# Redesigning a minibinder against the ribonuclease P protein component

The target is the ribonuclease P protein component from Eubacteriales.

Target sequence: MQKKYLIKKNSDYRKVYNKGISLSNRYTVIFVYKNNLNLKRLGFSVSKKIGKAVRRNFVRRRMKEICRLNKDWFLNGYDYIFIARKGIDEISYKALKNGMEKLAYRISKHITRET

Starting binder: DEDEDDEDERPLRAGAMRALREARKYVRLRRRRGLSRDEREQFESMRAVAAERYDPEEIERVYREAA

The predicted pose of the binder on its target:
């Protein structure tokens, strides 16, 4: 995924967590907040509760690849963060993709309805 | 592989603290009038985020105190 589509700074992550709205399913949480950049950006958070480094890197890479292939799920002008929940490393790629897709569309409806 | 991260958990922990605080308004709304479907979803997502930092007993204690 091109670096311009990635949230890089911890301060930008904090802004989304502090000001954004969130939705969850069994395996992930999604946050969204405006970024004023005429660009969509994505962030991924995989805490140590998920497992050891190899397992966390596997989960992070899978979520990144899903989003890289499906950028149309996301609106320009917004930062989105996916947070992995316990058990996410045990489901198929397809199950993860379907869940992330549903969350992305639901949360985008949420923000467009309230603007 | 583009993974450059040193997982700085500080932003996630700050988000969990906020989630715990924000959930108090939903506890009060639930007591006063109940929650809409969207409000229930927000409440559940905040519990999930809070769980990234706090044990279930801590979360439930904060919710009881807010009620």

Every structure here is predicted, and every binding outcome is computed from those structures rather than measured.

## P11E and R18F

The first design makes two swaps in the binder's first helix, P11E and R18F, and predicted affinity falls against the starting binder, our initial reference. Pro11 had nestled against the target's Asn10, Tyr13, Arg14 and Tyr17, while Arg18 hydrogen-bonded to the backbone of target Asn18.

The variant cannot be placed reliably, so its contacts are unknown. A charge beside the tyrosine rings could be costly, as could a phenylalanine side chain that cannot donate a hydrogen bond.

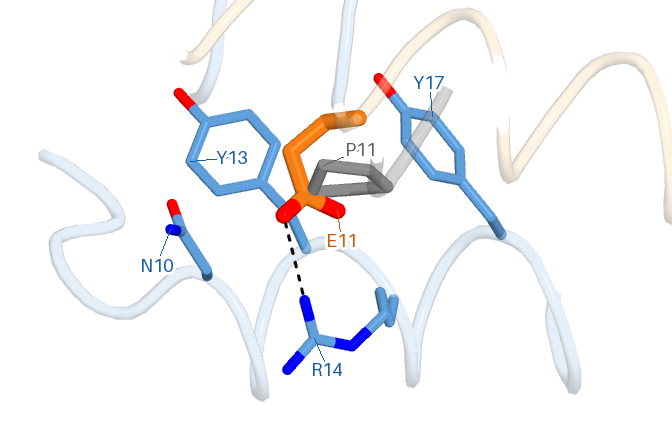
P11E, with the old side chain in gray, the new one in orange, and target Asn10, Tyr13, Arg14 and Tyr17 in blue. Only one of the repeated predictions is pictured each time, with dashes for its possible hydrogen bonds; the text follows the consensus of the predictions, so the two can differ.

## D3L and L12D

With D3L and L12D, also in the first helix, predicted affinity falls. Binder Asp3 had no lasting partner, but Leu12 rested against target Tyr17 and Ile83. Again the prediction settles on no trustworthy arrangement. The likelier culprit is Asp12, since a carboxylate would have to shed water to occupy that greasy site.

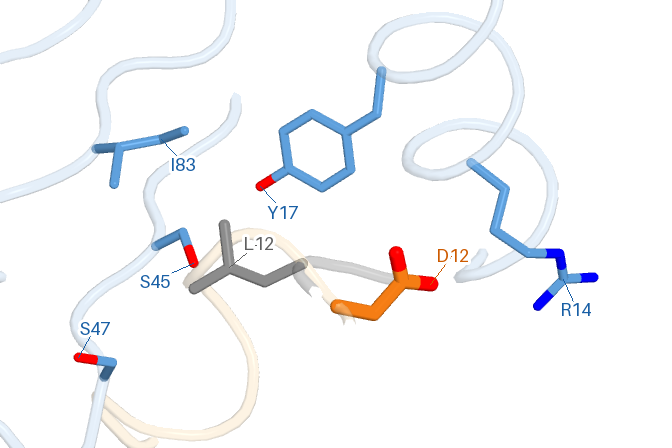
L12D laid onto the reference's pose, near target Tyr17, Ser45, Ser47 and Ile83.

## L12Y and Q42T

Pairing L12Y with Q42T, in the second helix, makes predicted affinity fall. Tyrosine may fit poorly where leucine met target Tyr17 and Ile83, and threonine may be too short to reproduce Gln42's hydrogen bond to the backbone of target Ser22. With the variant's position uncertain, both ideas remain guesses.

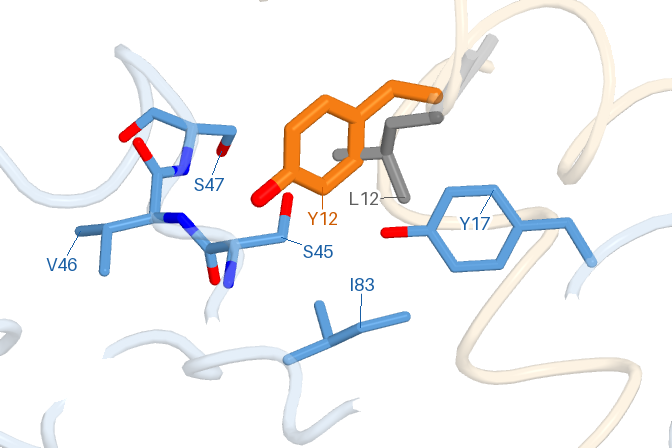
L12Y overlaid on the reference's pose, among target Tyr17, Ser45, Val46, Ser47 and Ile83.

## E52A

Next comes a lone swap in the second helix, E52A, and predicted affinity rises. Glu52 had hydrogen-bonded to target Ser47 and leaned on Ile83, whereas alanine only grazes Ser47 and Lys49.

Elsewhere, binder Leu12 reaches target Ser45, and target Lys49 trades a hydrogen bond with binder Ala51's backbone for a salt bridge with binder Asp55. Perhaps fitting a long, charged side chain here costs more than its hydrogen bond repays. This design becomes the reference.

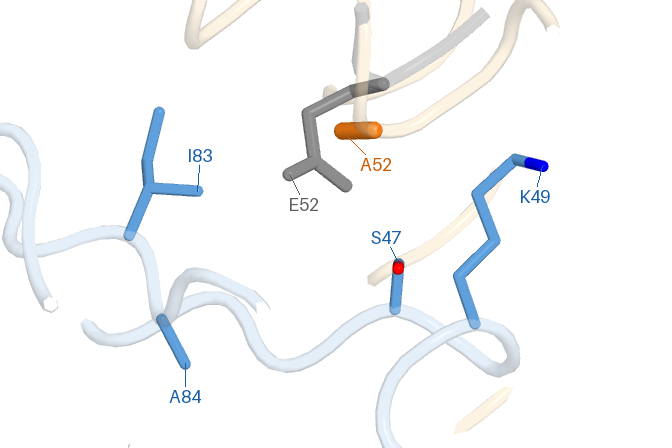
E52A beside target Ser47, Lys49, Ile83 and Ala84.

## P11Q and S45A

Combine P11Q in the first helix with S45A in the second, and predicted affinity falls. Gln11 stays against target Tyr13 and Tyr17 and hydrogen-bonds to Asn10. Ala45 still touches target Ser22 and Leu23, but gives up serine's hydrogen bonds to the backbone and side chain of Ser22.

Binder Asp6 gains a salt bridge to target Lys48, while Asp55 loses its own to Lys49. The missing hydroxyl is a plausible cause, though the polar glutamine may contribute.

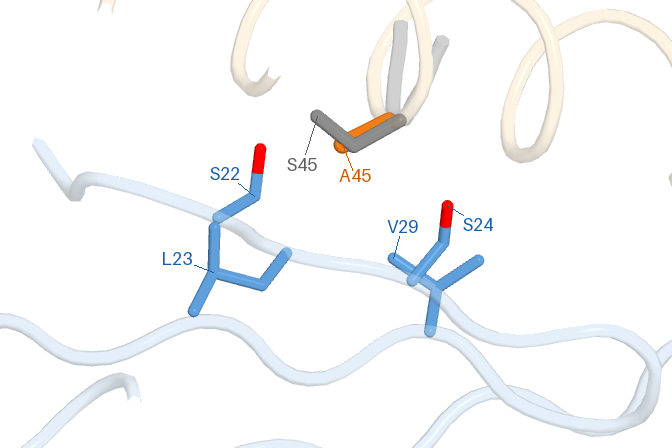
The binder's S45A swap near target Ser22, Leu23, Ser24 and Val29.

## E9Y and A52E

This design introduces E9Y in the first helix and restores glutamate with A52E. Predicted affinity falls. Tyr9 keeps touching target Lys48 but lacks Glu9's hydrogen bond to that residue's backbone and its contact with Ser47.

Glu52 recovers its hydrogen bond to target Ser47 and meets Arg85, while the contacts that binder Leu12 and Asp55 gained with E52A disappear. Undoing that swap probably explains at least part of the drop.

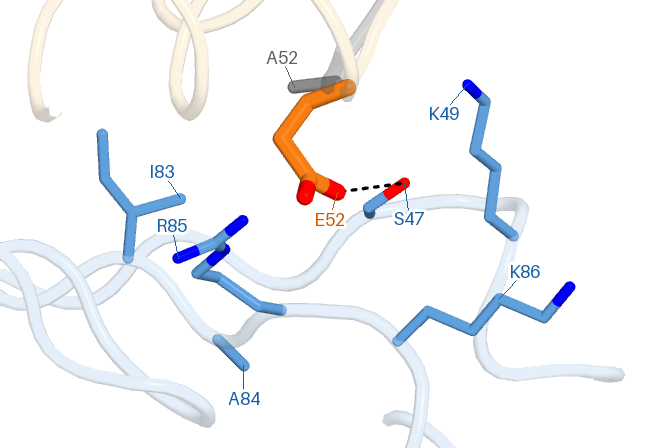
A52E with target Ser47, Lys49, Ile83 and Arg85 around it.

## P11L and R53I

Swapping in P11L and R53I, one in each helix, brings a rise in predicted affinity. Leu11 keeps proline's contacts with target Asn10 and Tyr13 and meets Arg14 in place of Tyr17. Nearby, binder Glu7 hydrogen-bonds to target Asn10, and binder Asp6 pairs with target Lys48.

Ile53 only brushes target Ser47 and Lys49, much as Arg53 brushed Lys49. Leucine, which is nonpolar and comfortable in helices, offers an appealing explanation, but neither swap is tested alone. Both join the reference.

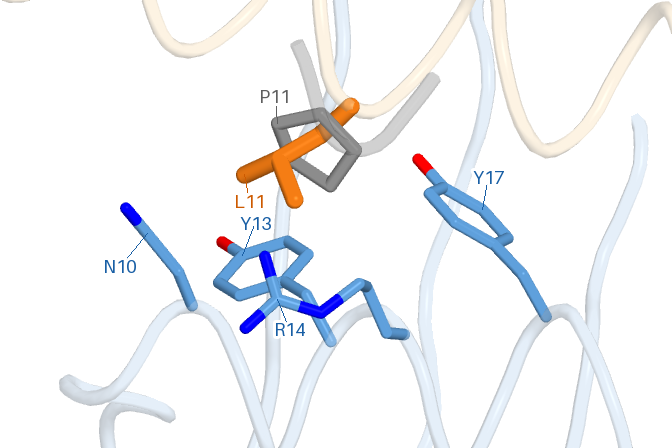
P11L facing target Asn10, Tyr13, Arg14 and Tyr17.

## A14I and A23G

The first helix now takes A14I and A23G, and predicted affinity rises. Ala14 had no consistent partner, but the longer isoleucine lies against target Arg14, whose side chain offers a hydrocarbon stem as well as a charge. Position 23 makes no lasting contact before or after.

Binder Leu12 also picks up target Tyr17, and binder Arg18 hydrogen-bonds to the backbone of target Gly20. The helix may be better seated, although the credit cannot be divided. Both swaps carry forward.

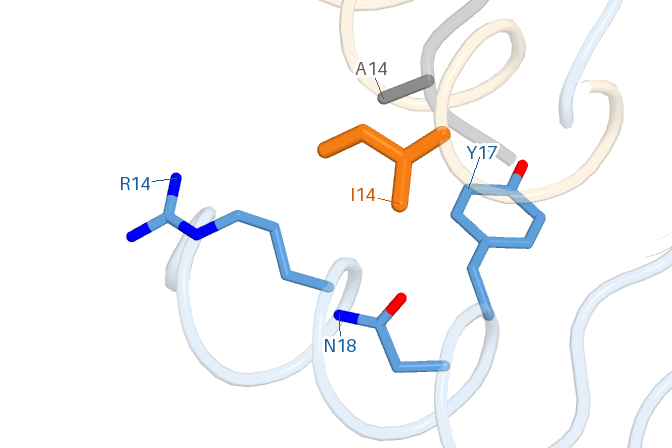
A14I alongside target Arg14, Tyr17 and Asn18.

## D8S and L12H

When D8S and L12H enter the first helix, predicted affinity falls sharply. Asp8 had touched target Ser45 and hydrogen-bonded to the backbone of Val46, and serine holds neither contact.

His12 hydrogen-bonds to target Ser45 and lies along Val46 and Ser47, but abandons Tyr17 and Ile83. A new polar contact seems a poor exchange for that hydrophobic packing, and the loss at position 8 may compound it.

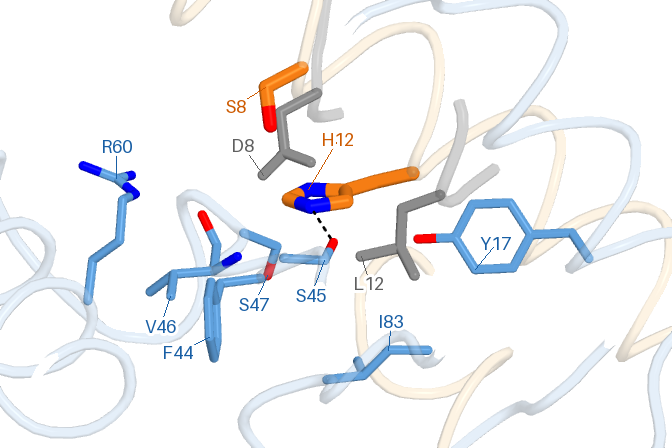
L12H and D8S near target Tyr17, Ser45, Val46, Ser47 and Ile83.

## L11R and S45A

For L11R together with S45A, predicted affinity falls. Leu11 in the reference spans target Asn10, Tyr13, Arg14 and Tyr17. Arginine hydrogen-bonds to Asn10 and keeps Tyr13 but lets go of the others, possibly repelled by target Arg14.

Ala45 again forfeits the hydrogen bonds to target Ser22. Since both designs with S45A also put a polar residue at position 11, the two effects remain entangled.

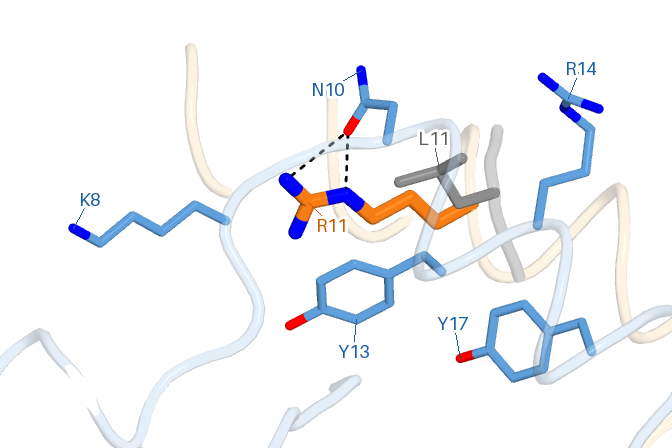
L11R amid target Lys8, Asn10, Tyr13, Arg14 and Tyr17.

## M17E

On its own, M17E leaves predicted affinity about level. Neither methionine nor glutamate engages the target steadily from this spot on the first helix. Extra negative charge apparently achieves little without a partner, even against a target rich in lysine and arginine. The reference keeps Met17.

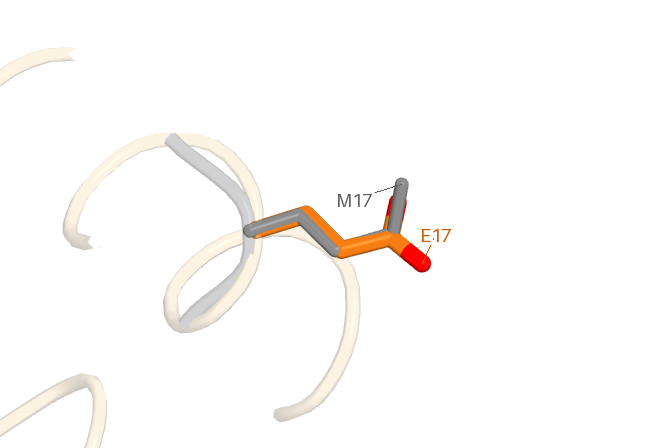
M17E, with no target residue near enough to draw.

## A52E

Here A52E is the only swap, and predicted affinity falls. In the reference, Ala52 hydrogen-bonds to target Ser47 through its own backbone. Glu52 also bonds to Ser47, so the contacts alone do not explain the difference. Still, the swap has now been isolated in both directions, and the predictions prefer alanine each time.

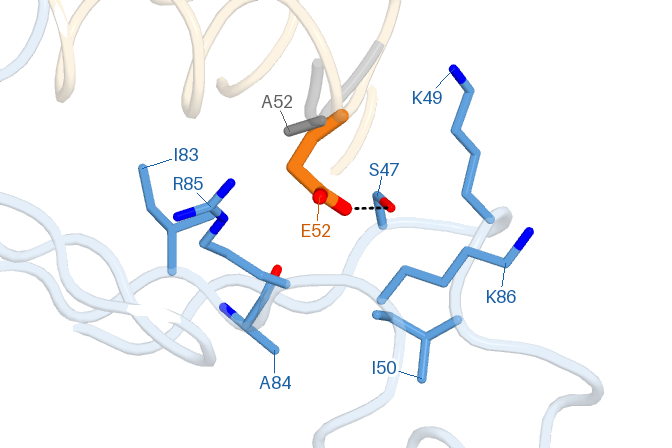
A52E next to target Ser47, Lys49, Ile50, Ile83 and Arg85.

## D8N and E44T

With D8N in the first helix and E44T in the second, predicted affinity holds roughly steady. Asn8 preserves the hydrogen bond to the backbone of target Val46 and forms another with target Ser45. Thr44, like glutamate, merely skims target Ser24.

Asparagine resembles aspartate in size, which suggests that reach and hydrogen bonding matter more than charge at position 8. Neither swap is kept.

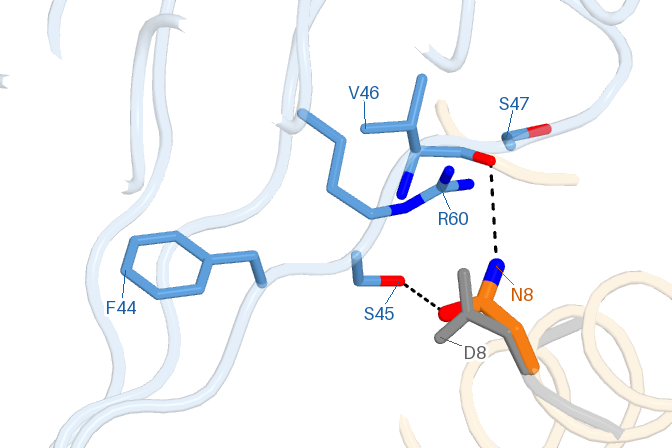
D8N by target Phe44, Ser45, Val46, Ser47 and Arg60.

## D38E and Y54F

The swaps D38E, in the second helix, and Y54F, in the loop beyond it, leave predicted affinity essentially unchanged. Unlike Asp38, Glu38 hydrogen-bonds to target His110 and forms a salt bridge with Arg113, yet brings no clear benefit, perhaps because water competes for these groups.

Phe54 retains tyrosine's hydrogen bond to target Lys49, which uses the binder's backbone and needs no hydroxyl. The reference stands.

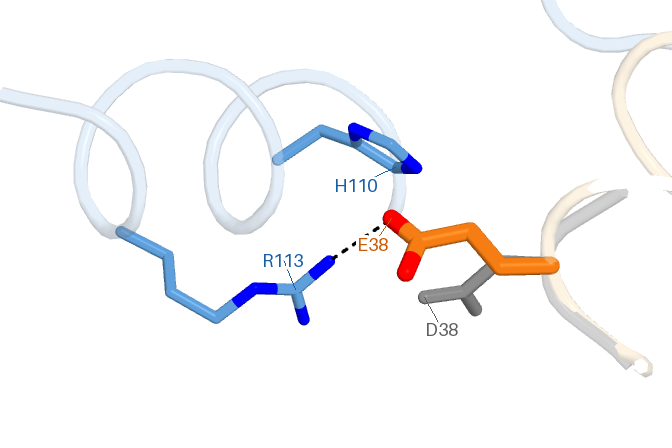
D38E opposite target His110 and Arg113.

## D5R and R18E

Two charge reversals in the first helix, D5R and R18E, produce a steep fall in predicted affinity. Asp5 had formed salt bridges with target Arg56 and Arg60. Arginine loses them, presumably through repulsion, and makes only glancing contact with target Asn10.

Arg18 had hydrogen-bonded to the backbone of target Tyr17, Asn18 and Gly20. Glutamate cannot donate to backbone carbonyls and scarcely reaches Asn18. Binder Leu12 also slips off target Tyr17. Either swap could account for much of the damage.

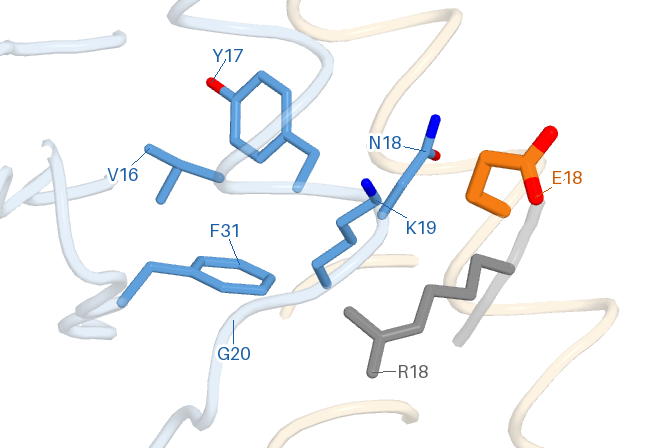
R18E near target Tyr17, Asn18, Lys19 and Gly20.

## D38N and E44K

After D38N and E44K in the second helix, predicted affinity hardly moves. Asn38 faintly contacts target Arg113, where aspartate had no regular partner, and Lys44 stays on the fringe of target Ser24. Binder Glu41 loses its salt bridge with target Arg106 at no evident net cost, so this edge of the interface looks tolerant. The swaps are not retained.

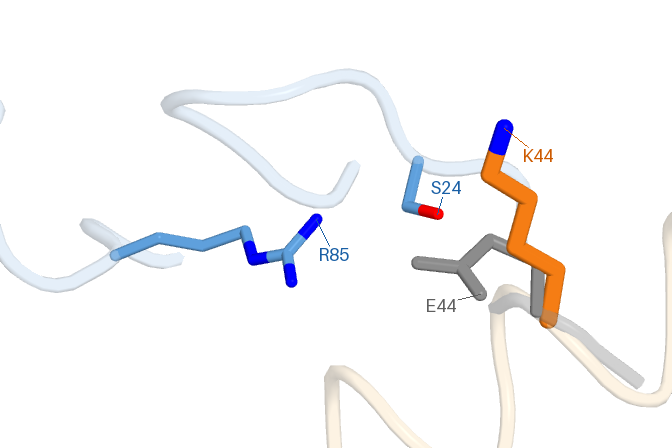
E44K with target Ser24 and Arg85.

## L12V and E44S

Putting L12V with E44S makes predicted affinity fall. Valine still meets target Tyr17 and Ile83 but loses Ser47, which binder Glu9 now touches. Ser44 remains as marginal to target Ser24 as glutamate was.

Other designs tolerate changes at position 44, so suspicion rests on valine, which is shorter than leucine and less suited to a helix.

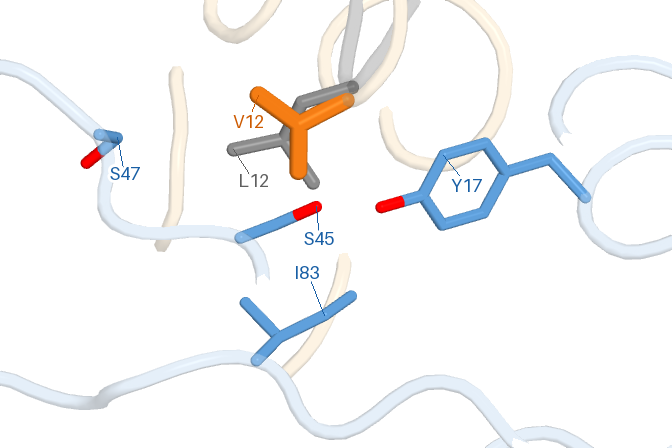
L12V among target Tyr17, Ser45, Ser47 and Ile83.

## P11L, A14I, A23G, E52A and R53I together

The best design is the reference established by A14I and A23G, which also carries E52A, P11L and R53I. Its predicted affinity is far above the starting binder's, and its interface is modelled with confidence.

Final binder: DEDEDDEDERLLRIGAMRALREGRKYVRLRRRRGLSRDEREQFESMRAVAAAIYDPEEIERVYREAA

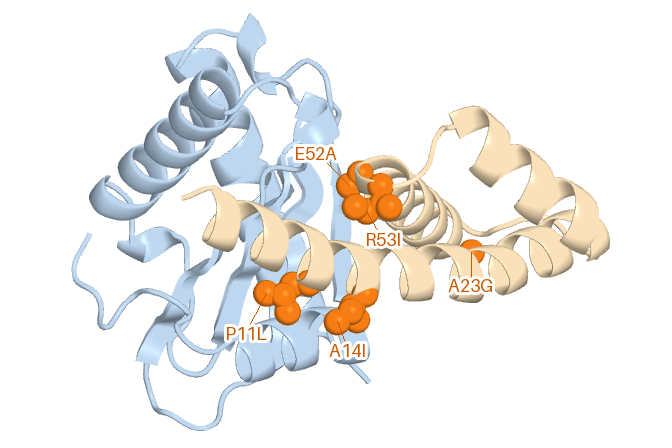
The final complex, with the target in pale blue, the binder in pale orange and side chains that differ from the start as orange spheres.

## What this target wants from a binder

The predictions favor a nonpolar patch on the binder's first helix. Leu11 covers target Asn10, Tyr13, Arg14 and Tyr17, Leu12 meets target Tyr17, Ser47 and Ile83, and Ile14 rests on target Arg14. Every design with a polar residue at 11, or anything but leucine at 12, fares worse, though each carries a second swap.

Around that patch, they favor specific polar partners. Acidic Asp5, Asp6 and Asp55 complement the target's Arg56, Arg60, Lys48 and Lys49. Binder Asp8 (or asparagine), Glu9, Arg18, Gln42 and Ser45 hydrogen-bond to the target's backbone and appear worth preserving. Reversing the charges at 5 and 18 together is especially costly, as is combining Ser8 with His12.

On the second helix, Val49 supplies hydrophobic contact with target Val29 and Phe31, although no swap tests it. The clearest preference is for small alanine over glutamate at 52, while positions 17, 38 and 44 seem to offer latitude. Across the interface, the predictions argue against giving up established packing or backbone hydrogen bonds for the sake of a new polar contact.